# Binder variants against a cyanobacterial DUF1257 domain-containing protein

The target was a DUF1257 domain-containing protein from Cyanobacteriota.

Target sequence: MSHLSILPTAYTRADLLETALQHEGFDVAKSAVMAPFNGKSHLVDLLANLPDGSPSLGWGLGSDGVITMVGDLQRLARHQSLEARLQRVARRYALLAALESMDCFGSSATMIIESF

Starting minibinder: DEEDEVFDIYIKSFKKDFGEDEDEGNKILRKILERRAKLVEEFEDNPDDIKEYKKFKEKLRNLIEAYKDSQKETKRIKKVLKEQRKKQKKRDKK

Computed backbone of the complex, before any changes:
Amino acid sequence: MSHLSILPTAYTRADLLETALQHEGFDVAKSAVMAPFNGKSHLVDLLANLPDGSPSLGWGLGSDGVITMVGDLQRLARHQSLEARLQRVARRYALLAALESMDCFGSSATMIIESF
Amino acid sequence: DEEDEVFDIYIKSFKKDFGEDEDEGNKILRKILERRAKLVEEFEDNPDDIKEYKKFKEKLRNLIEAYKDSQKETKRIKKVLKEQRKKQKKRDKK
Repeated sequence: MSHLSILPTAYTRADLLETALQHEGFDVAKSAVMAPFNGKSHLVDLLANLPDGSPSLGWGLGSDGVITMVGDLQRLARHQSLEARLQRVARRYALLAALESMDCFGSSATMIIESF
Repeated sequence: DEEDEVFDIYIKSFKKDFGEDEDEGNKILRKILERRAKLVEEFEDNPDDIKEYKKFKEKLRNLIEAYKDSQKETKRIKKVLKEQRKKQKKRDKK
């Protein structure tokens, strides 16, 4: 039995989250529909997939202005490598946010290194 | 001081999260650490450089706060999945 859960996150910038997901190897689609097995479809702002058969994950803007994560918790709990990758996404998001505050955001890694 | 201690803790987290050598995030963080070391030395030798030192410390504080937020996200996901695994374990035993 599978169903989608909607979980609050600490993210507030979908553009930074999209970049962080891409850095971790996700294929990211915008404004997509997430359709769980035997469940109701859910519209998400970001839909992320890995090529290794891991379950899809989605993110959307919640009513309070923070981003929520949409996913099948049963399947996610079985994929410990996906959990570890999501932890790295959080770390990459933090670095991207910090680079923006330092006026280095959007630069290549070579250009960021040279600007210090 | 207290900010330096907190930053040192997060430096260890960065190395653990991004690895040592070829990750672009690690390269960026290493450069930030090198600049911090230079600015500390320059300020100690020449206090007239206080404005650049203060600007860099403010950027370091923003980096620290961003990583604190990432720790909250990591804890949320870990807690939810830990509870889900407990539920699956109970179902499997029945």

All structures and binding effects were computed rather than measured, and may be mistaken.

## 1. E22D/K59L/T74I

The predicted verdict on E22D/K59L/T74I was improved binding, and this variant became the incumbent. In helix 3, I74 kept threonine's contact with target Q87 and added A90 and R91, while L59 offered target M102 an uncharged partner. Loop residue D22 took over binder D23's salt bridge to target R92, despite lying near the like-charged target E24. The three contributions could not be separated.

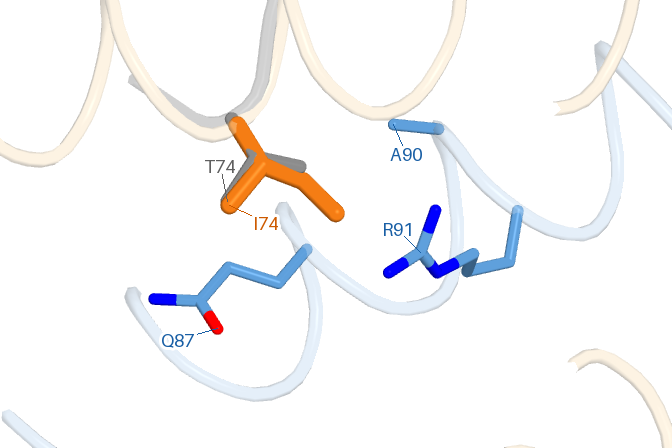
T74I beside target Q87, A90 and R91, with the old side chain gray, the new one orange and target residues blue. These views use one predicted model apiece and draw its polar contacts as dashes; the text counts only contacts that most of the models share.

## 2. A66I/I74D

For the binder carrying A66I/I74D, predicted association was favored over the incumbent, which it replaced. The larger I66 extended helix 3's contact from target A94 to A97, small residues that leave room for a branched side chain. D74 traded isoleucine's packing for a salt bridge with target R91. Either change could have supplied the gain.

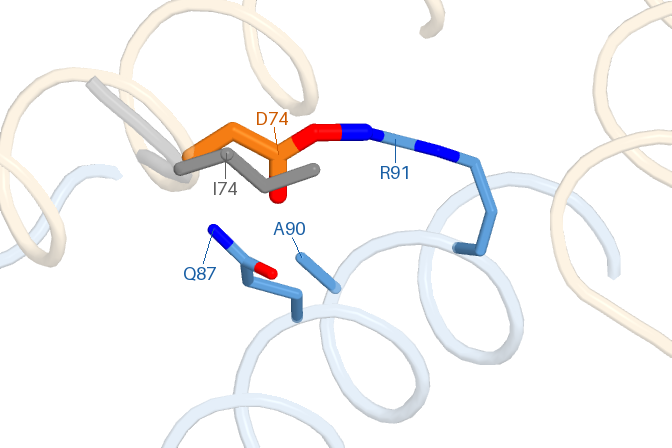
I74D with target Q87, A90 and R91.

## 3. F18Y/I28L/R35P

Against the incumbent, F18Y/I28L/R35P likely lost on binding. Y18 in helix 1 formed hydrogen bonds to target E24 and the R88 backbone, but gave up packing against R91 and R92. In helix 2, L28 shifted from target L96 to A98. P35 reached target F105 but lost arginine's M102 contact and D103 salt bridge, and proline may also have distorted the helix.

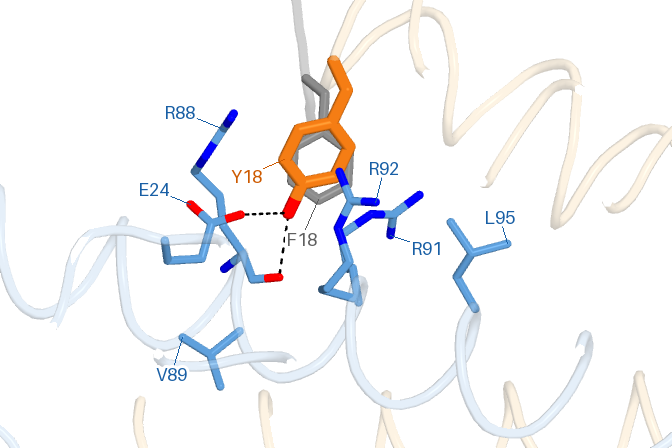
F18Y with target E24, R88, R91 and R92.

## 4. F56M/L59I/K78E

The computed verdict on F56M/L59I/K78E was sharply reduced binding. M56 lost phenylalanine's contact with target F105, and I59 retained target M102 and F105 but not S101. Binder position 78 remained peripheral with either charge. Poorer packing of helix 3 around this hydrophobic patch was a plausible cause.

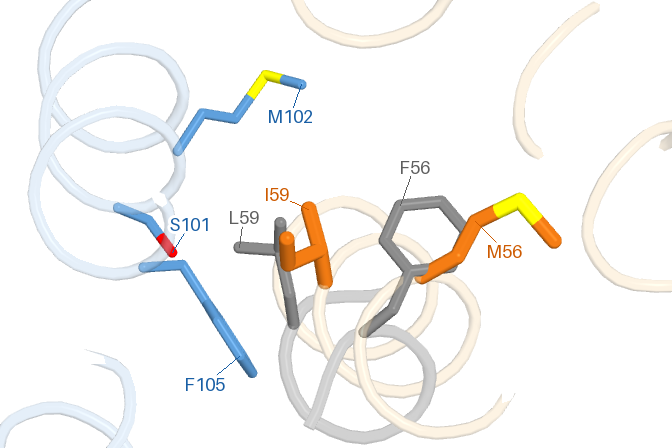
L59I and F56M with target S101, M102 and F105.

## 5. E42L/L81A

With E42L/L81A, predicted association was on par with the incumbent, which was retained. Binder position 42 made no persistent target contact before or after. A81 in helix 3 still touched target E83 but no longer reached L76 or A77, suggesting that leucine's contacts there had contributed little.

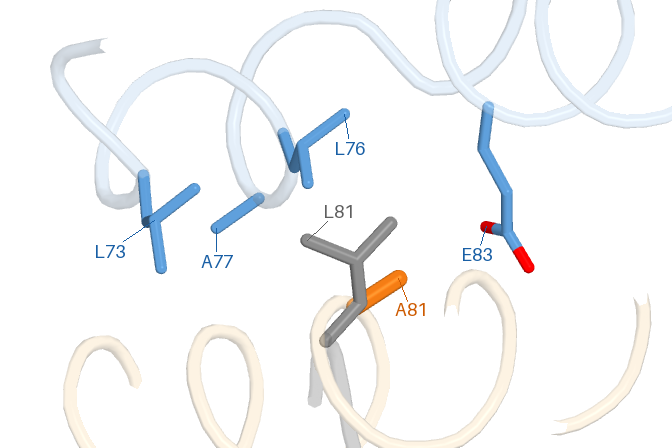
L81A with target L76, A77 and E83.

## 6. K72Y/E73F

K72Y/E73F was predicted to lose to the incumbent on binding. In helix 3, Y72 found no stable partner where lysine had only grazed target A10. F73 still lay against target T9 and Y11, but lost the A90 contact and glutamate's hydrogen bond to the A10 backbone. This target loop appeared to prefer a polar partner, a role phenylalanine cannot fill.

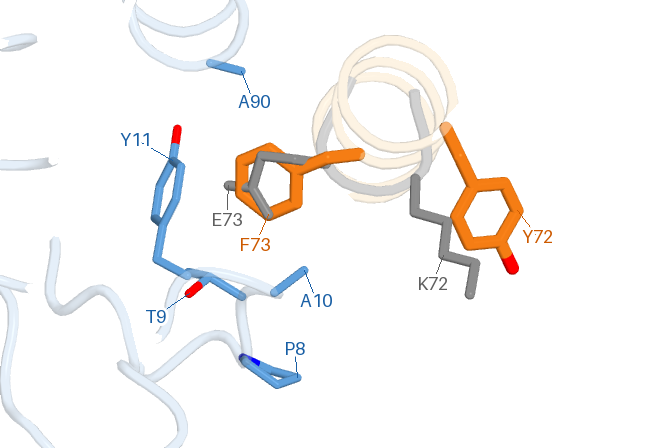
E73F and K72Y with target T9, A10, Y11 and A90.

## 7. F18E/I66F/E73P

For F18E/I66F/E73P, the modelled verdict was greatly reduced binding. The binder shifted on the target, bringing F66 against target A10, Y11, A90, Y93 and A94. E18 lost phenylalanine's packing on target R88, R91 and R92, despite its complementary charge. P73 abandoned the target T9–Y11 loop and may have bent helix 3. The new aromatic contacts evidently did not compensate.

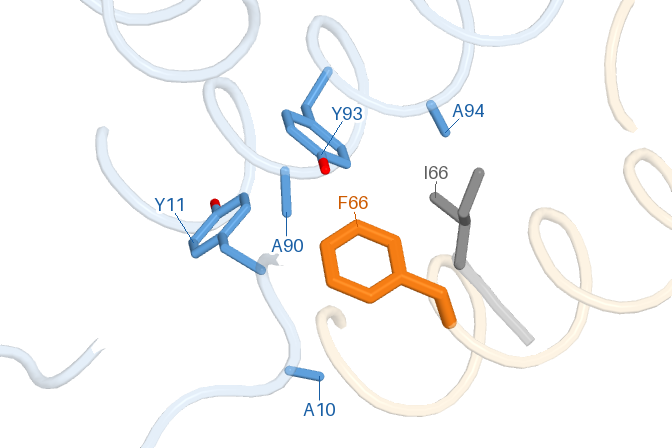
I66F with target A10, Y11, A90, Y93 and A94, the old binder overlaid on the new pose.

## 8. F18W/K55F/F56Y

For the binder carrying F18W/K55F/F56Y, computed association was strongly disfavored relative to the incumbent. W18 kept target R91 and R92 but lost R88. F55 added target A109 to lysine's contact with F105, while Y56 all but lost F105. Disturbing binder F56 may again have been costly, although the edits were not isolated.

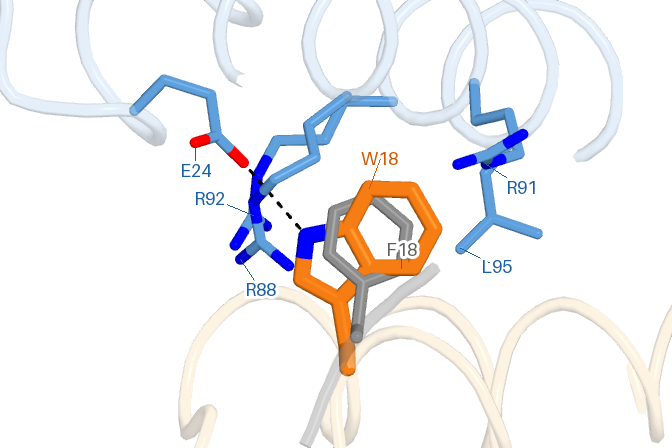
F18W with target R88, R91 and R92.

## 9. F18V/R35K/E42K

Against the incumbent, F18V/R35K/E42K likely tied on binding and was not adopted. V18 left target R88, R91 and R92 for the nonpolar L95. K35 preserved the positive charge, the salt bridge to target D103 and the M102 contact, and added L99. K42 stayed off the interface. An aromatic ring at binder position 18 therefore seemed dispensable in this combination.

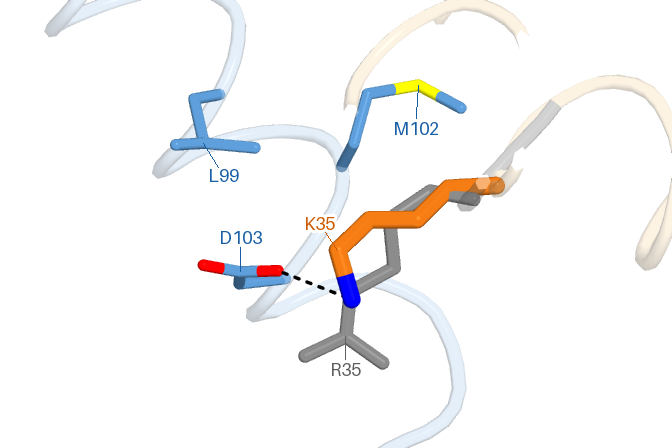
R35K with target L99, M102 and D103.

## 10. L81F/R91Y/K93T

The predicted verdict on L81F/R91Y/K93T was improved binding, making it the new incumbent. F81 kept leucine's contacts with target L76, A77 and E83 and extended to L82 and L86. Near the binder's C-terminus, R91 had only brushed target Q74, and neither Y91 nor T93 made a lasting contact. Fuller occupation of the leucine-lined site was the likeliest explanation, though F81 was not tested alone.

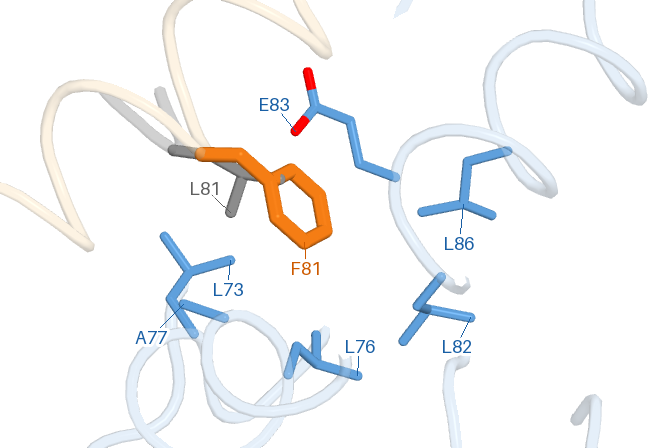
L81F with target L76, A77, L82, E83 and L86.

## 11. L63F/I77F

With L63F/I77F, modelled association was heavily disfavored relative to the incumbent. F63 added target M102 to leucine's contact with A98. F77 reached target M69 but left E83, L86 and Q87, which isoleucine had covered. One or both rings may have been too bulky for helix 3 to sit closely against the target.

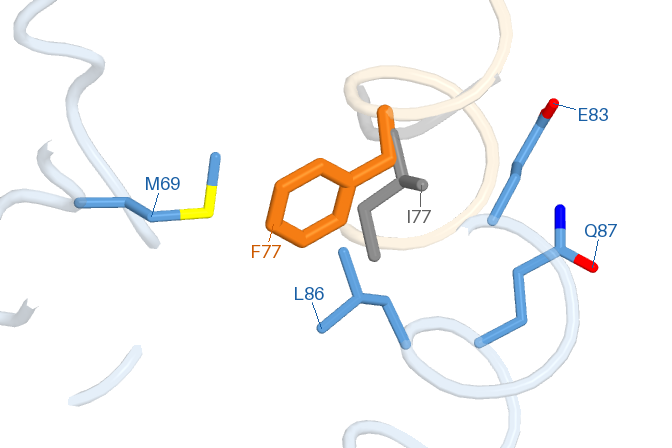
I77F with target M69, E83, L86 and Q87.

## 12. F18W/E24S

Against the incumbent, F18W/E24S likely lost on binding by a wide margin. W18 retained all of phenylalanine's partners and added a hydrogen bond to target E24. In binder helix 2, S24 lost glutamate's contact with target H23. Binder I28 and I32 also lost target L96 and L95, respectively, hinting at looser helix 2 packing, but the contacts did not fully explain so large a decline.

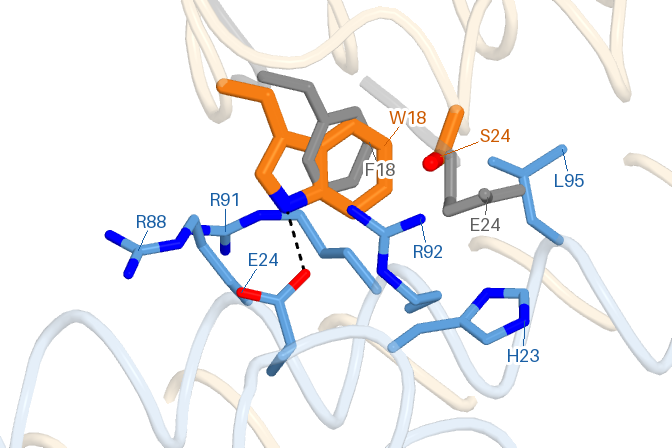
F18W and E24S with target H23, E24, R88, R91, R92 and L95.

## 13. F14Q/F81L/Q84L

The computed verdict on F14Q/F81L/Q84L was much weaker binding. Q14 in helix 1 kept target L95 but lost R91. Restoring L81 gave up target L82 and L86, and L84 held only target L73, losing Q74 and A77. Coverage thus shrank at two separate sites, which probably accounted for the result.

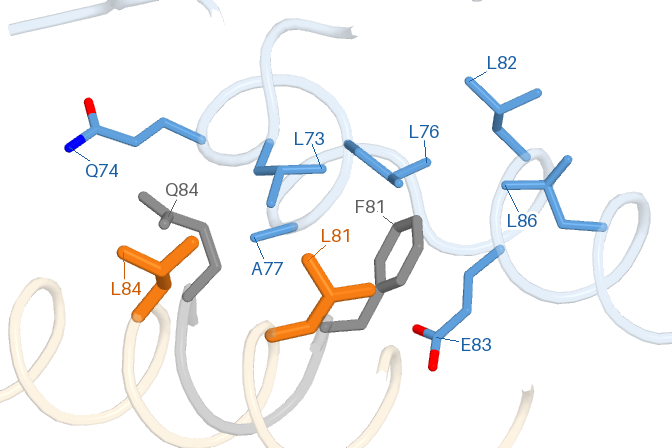
F81L and Q84L with target L73, Q74, L76, A77, L82, E83 and L86.

## 14. D23N/R36W/I66M

For the binder carrying D23N/R36W/I66M, predicted association fell far below the incumbent's. Neutral N23 lost the binder loop's salt bridge to target R92, and flexible M66 kept target A97 but not A94. W36 in helix 2 settled against target M102, which arginine had hardly reached, but apparently could not offset those losses.

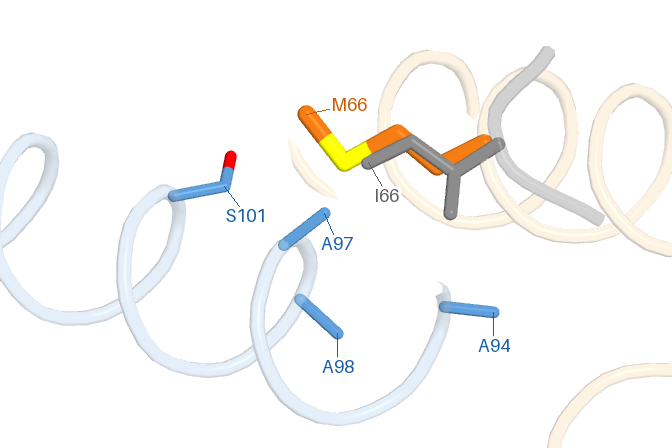
I66M with target A94, A97, A98 and S101.

## 15. R35I/L59I/Q84R

R35I/L59I/Q84R was predicted to lose heavily to the incumbent on binding. I35 still touched target M102 but could not supply arginine's hydrogen bond to its backbone. I59 again lost target S101, and R84 kept target L73 and A77 but lost Q74. Both variants containing L59I fared poorly, consistent with a preference for leucine's shape without proving it.

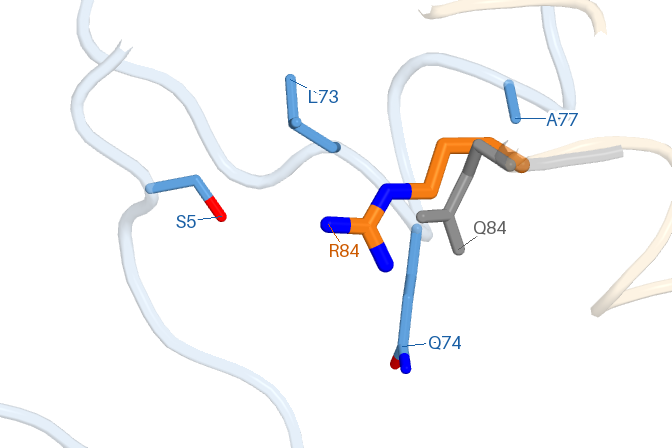
Q84R with target L73, Q74 and A77.

## 16. F81Y/R85N

The modelled verdict on F81Y/R85N was markedly reduced binding. Y81 hydrogen-bonded to the backbone of target L76 and H79 but lost L82 and L86, suggesting that its hydroxyl drew the ring away from those leucines. The shorter, neutral N85 lost both the salt bridge to target E83 and the hydrogen bond to the A77 backbone.

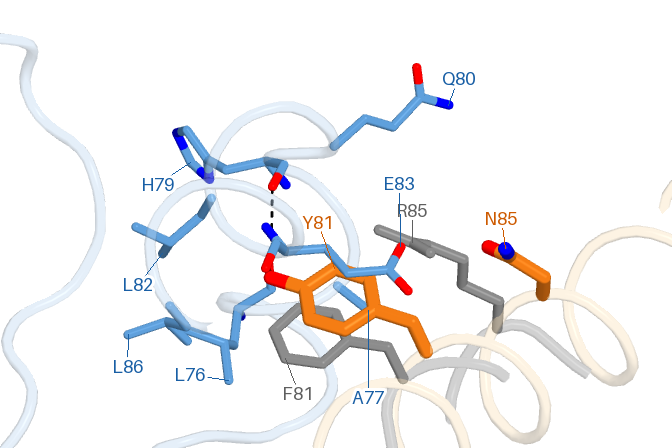
F81Y and R85N with target L76, A77, H79, L82, E83 and L86.

## Final design and target preferences

The best design was variant 10, carrying E22D/K59L/A66I/T74D/L81F/R91Y/K93T relative to the start. It was predicted to bind far better than the starting design, with a confidently modelled interface.

Final sequence: DEEDEVFDIYIKSFKKDFGEDDDEGNKILRKILERRAKLVEEFEDNPDDIKEYKKFKELLRNLIEIYKDSQKEDKRIKKVFKEQRKKQKKYDTK

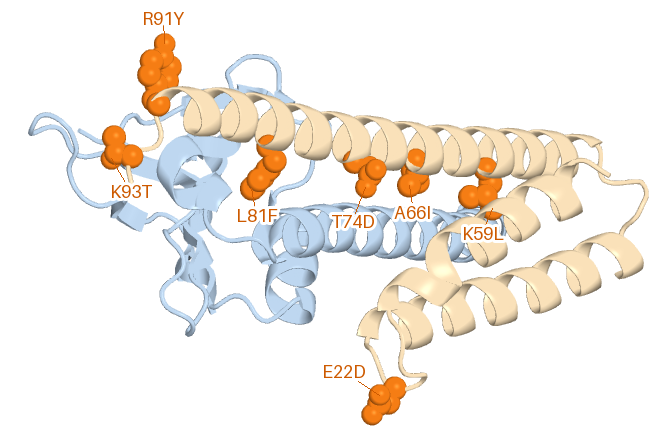
The final complex, with the target pale blue, the binder pale orange and side chains changed from the start as orange spheres.

The predictions favored nonpolar coverage of the target helix from A94 to F105. Binder I66 covered target A94 and A97, L63 covered A98, and L59 and F56 met the M102/F105 patch, while F14, I28 and I32 gathered around target L95. Farther along helix 3, the predictions favored F81 against target L76, L82 and L86, with I77 and Q84 alongside. Binder position 18 accepted phenylalanine or valine.

Around this packing, the favored design placed acidic D17 and D74 against target R91, and D23 against target R92. Binder R85 paired with target E83, E73 hydrogen-bonded to the target A10 backbone, and position 35 accommodated arginine or lysine.

Because edits were always combined, these preferences remained inferences. The predictions disfavored variants with proline in the helices, aromatic rings at binder positions 63, 66, 73 or 77, tryptophan at 18, tyrosine at 18, 56 or 81, isoleucine at 59, or neutral replacements for D23, R35 and R85. Added contacts did not reliably improve predicted binding when established ones were lost.